Reading a nanobody interface on a bacterial response regulatory domain

The target is a bacterial protein containing a response regulatory domain, and the sequence used here may be just one domain of it. The binder is a nanobody of 116 residues.

Target sequence: MKKKIMIVEDAALNQELLIQLLEEDYDLITAEDGAQCLDLAARERPDLILLDLSLPVVDGWEAAQRLKANADLRRIPIIALTAHAMLGDEDKARASGCDDYLSKPIRKARLLERLQHFLGSAS

Starting nanobody: EVQLVESGGGLVQPGRSLTLSCAASGFTSGIITMGWYRQAPGKQRELVAAIGGHLTYYADSVKGRFTISRDNAKNSIYLQMNSLRPEDTALYYCAALGIGSSTYYWGQGTQVTVSS

Co-folded model of the target and the binder:
């Protein structure tokens, strides 16, 4: 069975780019804010969360912290997608408990490498 | 002030080609993603193509016929539309998202009409 990835992104334009990149190899679910992220993580139990923080996602940082504080959900890897590492986004991602981060512009090969690192092969 | 200016629309016969252009200005922090939406009379607006960094998106209805490209030096995107069909008739809007913004910026739209 394919691994399940949750994409947390409030802009449909950005969601569709990630979906088209990943849908052949992974089962995808989407969340538009932190509240949906928490609800869907509990119900769907994704194998990994891509958290797009380059947009002002309401409560996305708090959602990451809450996921990592929850004993049932804290093992789900969270990769933060950020606009600028030099603006302290890496430190914020680390403080929120994110397991990794990738800066934009997203390179296809790098994103797939990090997904394989956390999830193993797509099968 | 953020502005998106589209051009290149027009009336063409089926099977012909058009290139749409969209030039963006006023984005102080840069642009994450740009794309083209279209809206035909009586239909909902639909995403046709998008480009963000090294990623692209195409709607199934245009794959293989349309190509989106980006010139970062000019903050511009282009939509090459080949093998145009009457169902491609629509008002085409450029859209953009800036870094750190969840607000879409929209152009005024450029009309594409495919008719004999």
């Amino acid at each position: 069975m394919k691994k399940k990835i949750m994409i947390v992104e409030d802009a449909a334009l950005n969601q569709e780019l990630l979906i088209q990149l990943l849908e052949e190899d992974y089962d995808l679910i989407t969340a538009e804010d932190g509240a949906q992220c928490l609800d869907l993580a509990a119900r769907e139990r994704p194998d990994l969360i891509l958290l797009d923080l380059s947009l002002p996602v309401v409560d996305g940082w708090e959602a990451a912290q809450r996921l990592k504080a929850n004993a049932d959900l804290r093992r789900i890897p969270i990769i933060a997608l950020t606009a600028h590492a030099m603006l302290g986004d890496e430190d914020k991602a680390r403080a929120s408990g994110c397991d990794d981060y990738l800066s934009k512009p997203i390179r296809k090969a790098r994103l797939l490498e990090r997904l394989q690192h956390f999830l193993g092969s797509a099968s | 002030e953020v502005q998106l200016v589209e051009s290149g629309g027009g009336l063409v016969q089926p099977g012909r080609s058009l290139t749409l252009s969209c030039a963006a200005s006023g984005f102080t922090s840069g642009i994450i993603t740009m794309g083209w939406y279209r809206q035909a009379p009586g239909k909902q607006r639909e995403l046709v193509a998008a480009i963000g960094g090294h990623l692209t998106y195409y709607a199934d209805s245009v794959k293989g016929r349309f190509t989106i490209s980006r010139d970062n030096a000019k903050n511009s995107i282009y939509l090459q539309m080949n093998s145009l069909r009457p169902e491609d008739t629509a008002l085409y809007y450029c859209a953009a998202l800036g870094i750190g913004s969840s607000t879409y910026y929209w152009g005024q739209g450029t009309q594409v009409t495919v008719s004999s």

The site combines helix and loops. A helical stretch of the target presents the hydrophobic L13, L17, L18 and L21 among the polar N14, E16 and Q20. Nearby loops carry D10 and A11, S54 to P56, A83 and H84, and K104 to R107, which leads into the helical K108. The nanobody meets this surface with its three binding loops, CDR1, CDR2 and CDR3, and with framework residues Y37 and L47.

All structures and outcomes here are computed, and none has been checked by experiment. Each trial alters the working design, the best variant so far, and is judged against it. Substitutions are always in the binder.

Trial 1 is T33->N in CDR1, where threonine lies against target L13 and L17 and hydrogen-bonds to N14. The substitution is predicted to weaken binding, so T33 stays. The variant cannot be placed reliably on the target, which leaves no new contacts to interpret. Asparagine may lack the compact mix of methyl and hydroxyl that suits this spot.

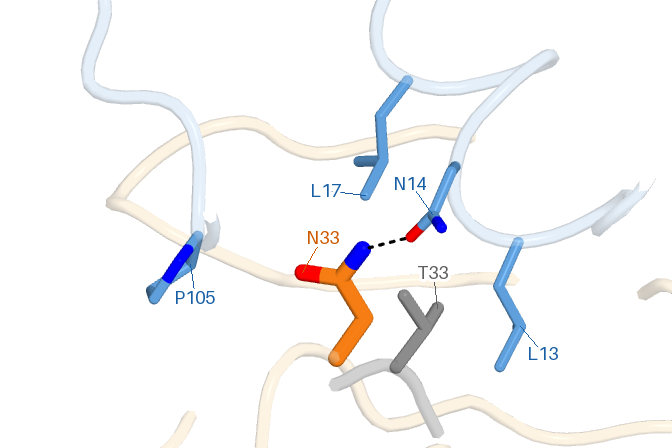
T33->N beside target L13, N14 and L17, with the old side chain gray, the new one orange and target residues blue. These views use one predicted model apiece and draw its polar contacts as dashes; the text follows the consensus of the predictions, so the two can differ.

Trial 2 makes Y104->P in CDR3. The tyrosine rests on target L13 and hydrogen-bonds to the backbone of A12 and L13. Predicted affinity increases, and P104 enters the working design. Proline only grazes target L13, and binder L97 also loses its contact there, so the contacts do not explain the gain. Proline might favor a useful loop shape by restricting the backbone.

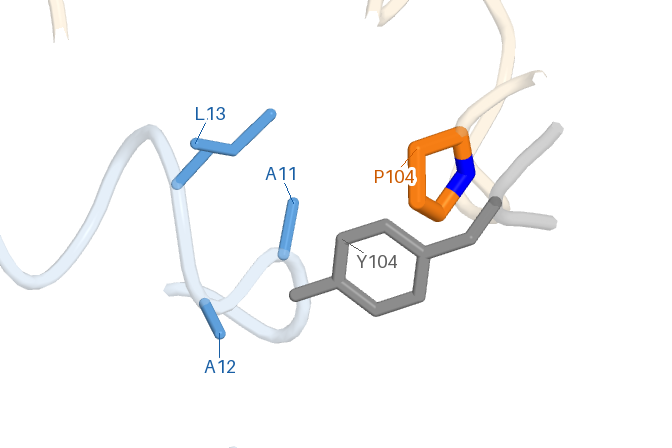
Y104->P near target A11, A12 and L13.

Trial 3 combines L55->I/Y58->R in CDR2. In the working design, binder L55 sits among target L17, L21, I106 and K108, while the backbone of Y58 hydrogen-bonds to target Q20. This variant is a poorer predicted binder and is dropped. Both new residues keep the same partners. The altered branching or the added charge could be responsible, but the pair cannot be separated here.

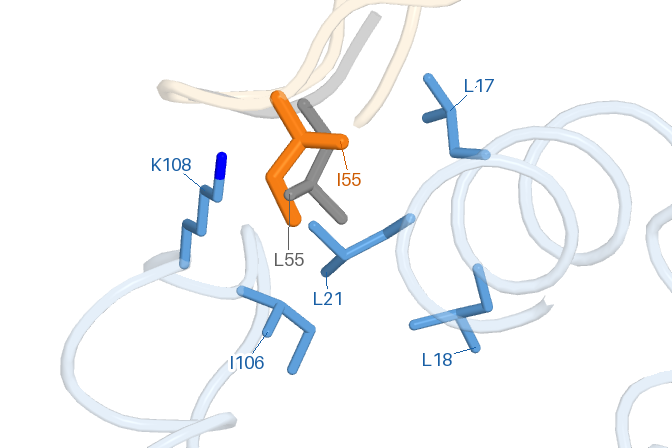
L55->I among target L17, L21, I106 and K108.

Trial 4 pairs I32->D/Y57->F. In CDR1, I32 leans on target K104, and in CDR2, Y57 covers target E16, L17 and Q20. Together they are predicted to boost binding, and both are carried forward. D32 forms a salt bridge with target K104 and a hydrogen bond to N14, while F57 stays against target E16 and Q20. The new polar contacts are a plausible reason, although this trial cannot credit either substitution alone.

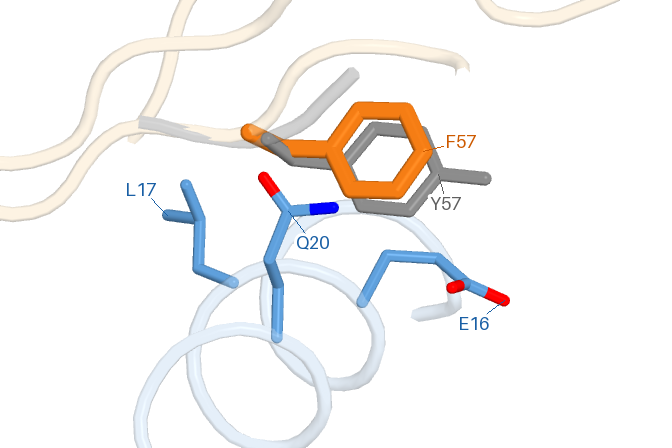
Y57->F beside target E16, L17 and Q20.

Trial 5 is L55->Q, replacing the leucine that spans target L17, L21, I106 and K108. Predicted affinity decreases sharply, and leucine is retained. Of those partners, glutamine keeps only L21. New contacts elsewhere, from binder A50 to target L17 and from binder S102 to target L55, do not compensate. A polar amide is probably a poor match for this largely hydrophobic patch.

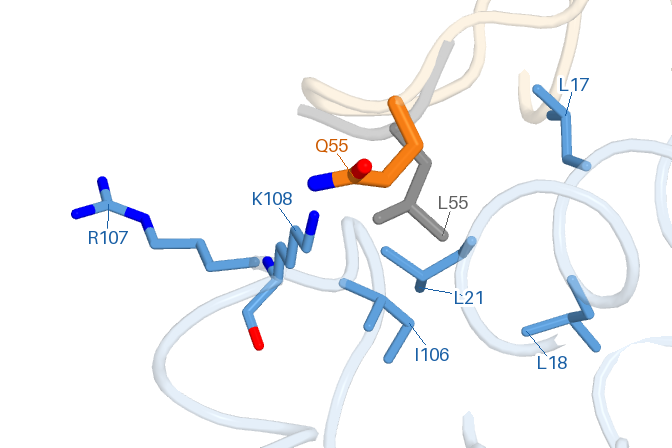
L55->Q with target L17, L21, I106 and K108.

Trial 6 makes G100->L in CDR3, where glycine just brushes target S54 and L55. Predicted binding is essentially unchanged, so the working design keeps glycine. Leucine reaches target M86, but a contact at the edge of the site apparently adds little.

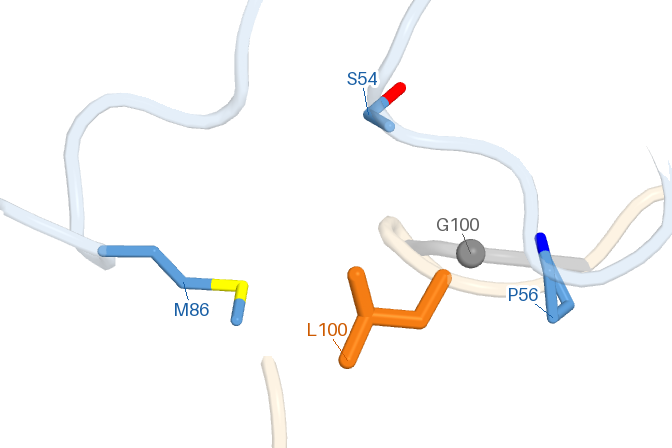
G100->L near target S54, P56 and M86.

Trial 7 is S102->R, at a CDR3 serine that touches target D10 and A11. The substitution is computed to be neutral and is not adopted. Arginine lies against target D10 without forming a salt bridge, and the A11 contact is gone. Merely bringing opposite charges close seems insufficient here.

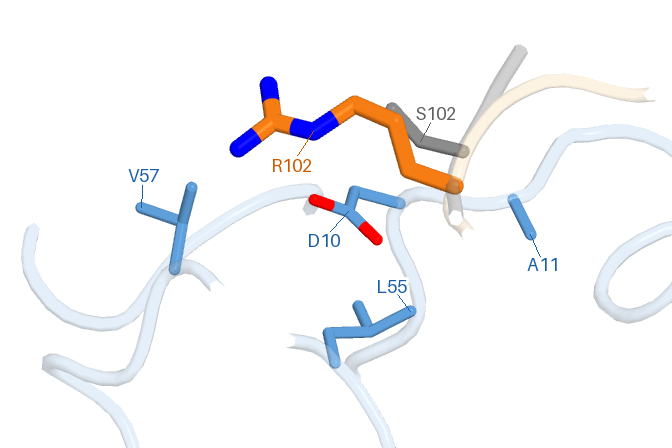
S102->R near target D10, A11 and L55.

Trial 8 makes H54->D in CDR2, where histidine rests against target R107. This is predicted to strengthen binding, and D54 joins the working design. Aspartate contacts both target R107 and K108 and hydrogen-bonds to the backbone of K108. A carboxylate is a good acceptor for a backbone amide, and its charge probably also suits this basic stretch, even without a salt bridge.

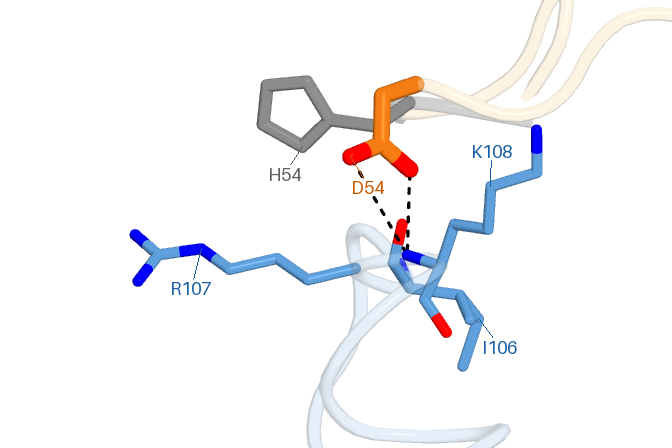
H54->D beside target I106, R107 and K108.

Trial 9 is G52->V, at a CDR2 glycine in only faint contact with target L17 and I106. The change is computed to be unfavorable, and glycine stays. Valine and binder A50 both gain contact with target L17, but binder L55 loses it, and binder D54 loses its contact with target R107. The added bulk seems to displace neighbors from more useful positions.

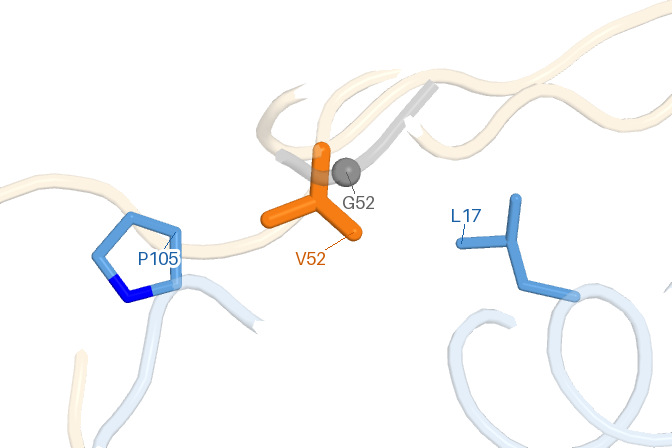
G52->V near target L17 and P105.

Trial 10 changes the adjacent glycine, G53->D, which lightly skims target P105 and I106. Predicted affinity holds level, so G53 remains. Aspartate meets target P105 and R107, forming a salt bridge with the arginine. Binder I99 also gains contact with target A83, and binder S102 hydrogen-bonds to target D10. However, the bridge from binder D32 to target K104 disappears, so gains and losses may cancel.

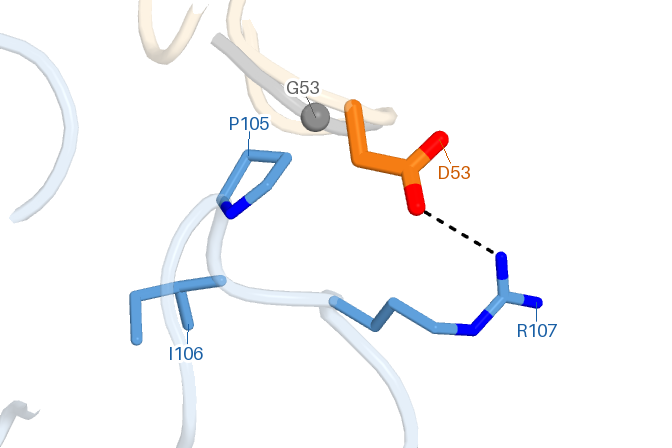
G53->D beside target P105, I106 and R107.

Trial 11 is D32->S, replacing the aspartate that hydrogen-bonds to target N14 and pairs with K104. The variant is an equally good predicted binder, and D32 is kept. Serine makes neither interaction and only approaches target N14. This suggests that the salt bridge contributes less than its appearance implies, perhaps because charged groups must shed water to pair.

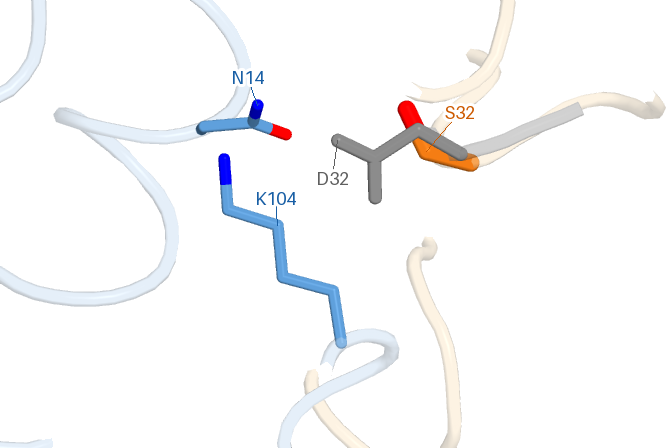
D32->S with target N14 and K104.

Trial 12 makes F57->Y, restoring the starting residue where phenylalanine now covers target E16, L17 and Q20. No real change in binding is predicted, and F57 stays. Tyrosine contacts target E16 and Q20. Either aromatic ring seems to serve, with the hydroxyl making little difference.

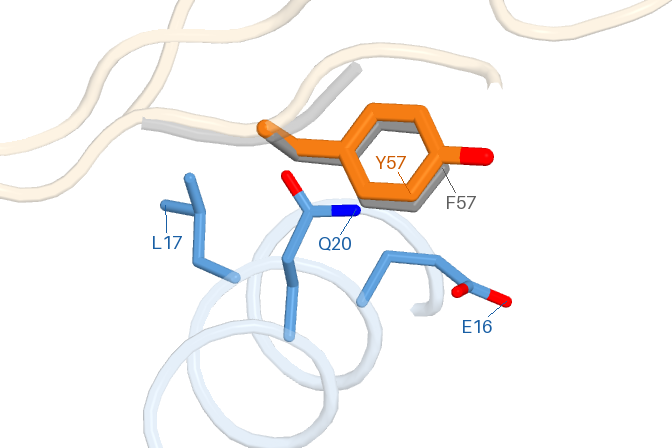
F57->Y beside target E16, L17 and Q20.

Trial 13 is F57->V, at the same ring over target E16, L17 and Q20. It is predicted to diminish binding and is set aside. Valine still reaches those residues, but binder L47 loses contact with target L13. A small branched side chain probably covers the helix less fully than either ring and may shift how the framework sits.

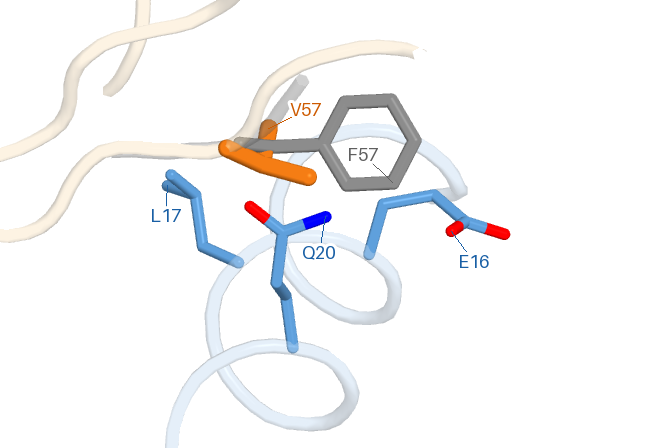
F57->V beside target E16, L17 and Q20.

Trial 14 repeats G100->L, now in a working design containing D54, where the glycine lies at the fringe of target S54, L55 and P56. The computed effect is again neutral, and glycine remains. This time leucine only grazes target S54 and A83, which suggests that it has no well-defined pocket to fill.

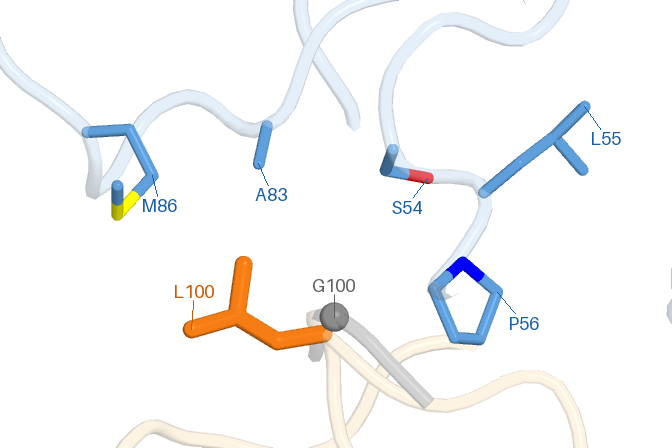
G100->L near target S54, L55, P56, A83 and M86.

Trial 15 combines D54->E/I99->S. Binder D54 contacts target R107 and K108 and bonds to the K108 backbone, while I99 in CDR3 brushes target A83 and H84. Predicted affinity is about the same, and neither is adopted. Glutamate keeps the R107 contact and the K108 hydrogen bond and adds a backbone-to-backbone bond with target I106. S99 finds no lasting partner. Either acid appears acceptable at position 54, though offsetting effects cannot be excluded.

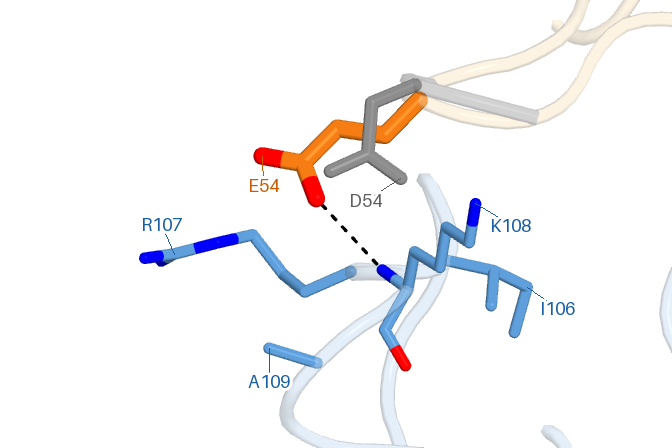
D54->E beside target I106, R107 and K108.

Trial 16 is T33->W, at the threonine that touches target L13 and L17 and bonds to N14. The result is a far poorer predicted binder, so T33 is retained. Tryptophan keeps those interactions, and binder I99 gains target A83, but binder Y37, L97 and S102 lose contact with target L13, A11 and D10, respectively. The large ring probably wedges the surrounding interface apart.

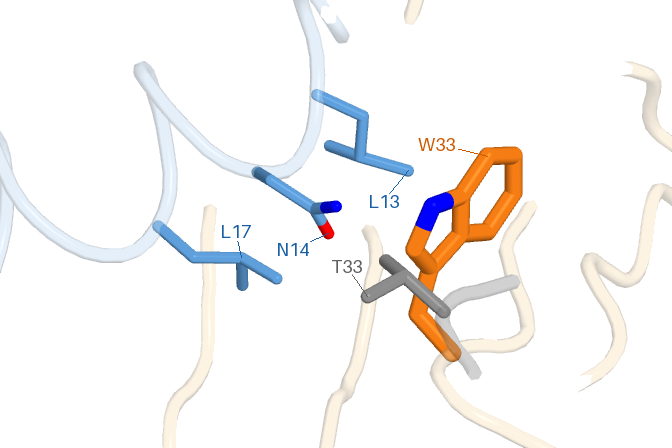
T33->W with target L13, N14 and L17.

Trial 17 makes L55->M, at the leucine nestled among target L17, L21, I106 and K108. Binding is predicted to stay much the same, and leucine is kept. Methionine trades target L17 for L18 and retains the rest. Set beside glutamine, which is similar in length, it suggests that hydrophobic character matters here.

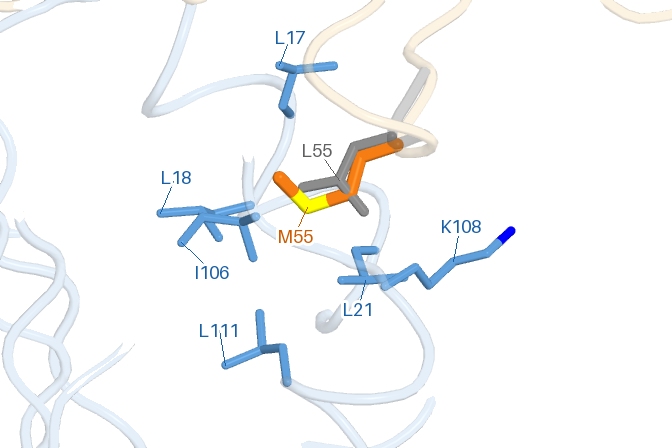
L55->M among target L17, L18, L21, I106 and K108.

Trial 18 is D32->L, again replacing the partner of target N14 and K104. The substitution is computed to make little difference, and D32 stays. Leucine lies against target K104 and P105, with no polar bonds. Acidic, small polar and hydrophobic residues all appear tolerated here. Since restoring Y57 is also neutral, the source of the gain in trial 4 remains unresolved.

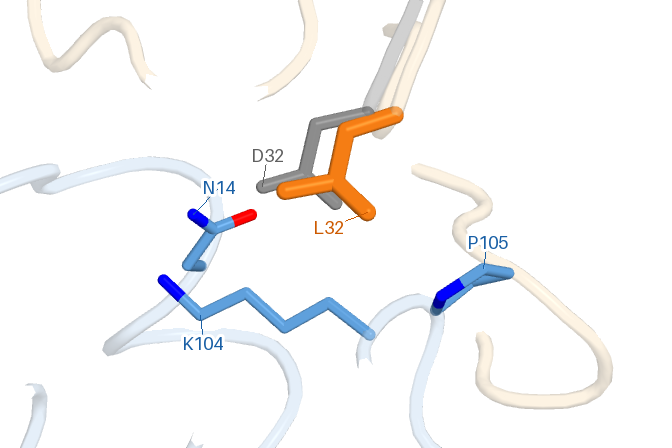
D32->L near target N14, K104 and P105.

The best design overall is the one established in trial 8, carrying I32->D/H54->D/Y57->F/Y104->P. It is a far better predicted binder than the start, and its interface is modelled with confidence.

Final nanobody: EVQLVESGGGLVQPGRSLTLSCAASGFTSGIDTMGWYRQAPGKQRELVAAIGGDLTFYADSVKGRFTISRDNAKNSIYLQMNSLRPEDTALYYCAALGIGSSTPYWGQGTQVTVSS

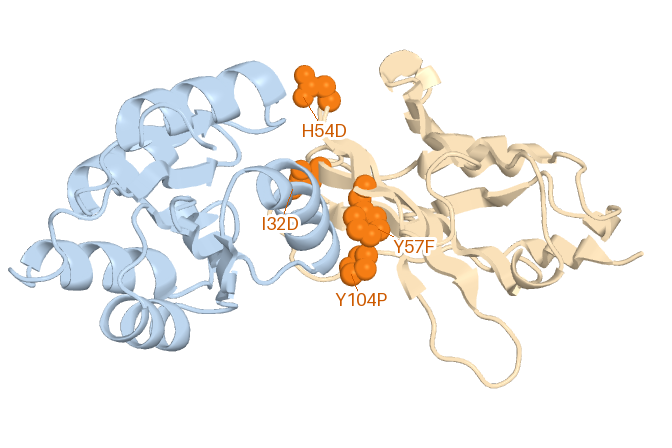
The final complex, with the target pale blue, the binder pale orange and the side chains that differ from the start as orange spheres.

The predictions favor a binder that closely covers the target's leucine-rich helix. Binder position 33 does best with the compact threonine, which touches target L13 and L17 while bonding to N14. Binder position 55 calls for a hydrophobic leucine or methionine against target L21 and I106, and position 57 for an aromatic ring over target E16 and Q20. Framework Y37 and L47 add cover on target L13, though neither is varied in these trials.

Around that core, the predictions favor an acidic residue at binder position 54, beside target R107 and K108, and proline over tyrosine at binder position 104. Binder positions 32, 53, 100 and 102 tolerate the single substitutions tried without benefiting from them. The choices to avoid in the binder are asparagine or the bulky tryptophan at 33, polar glutamine at 55, valine in place of either G52 or the ring at 57, and the combination L55->I/Y58->R.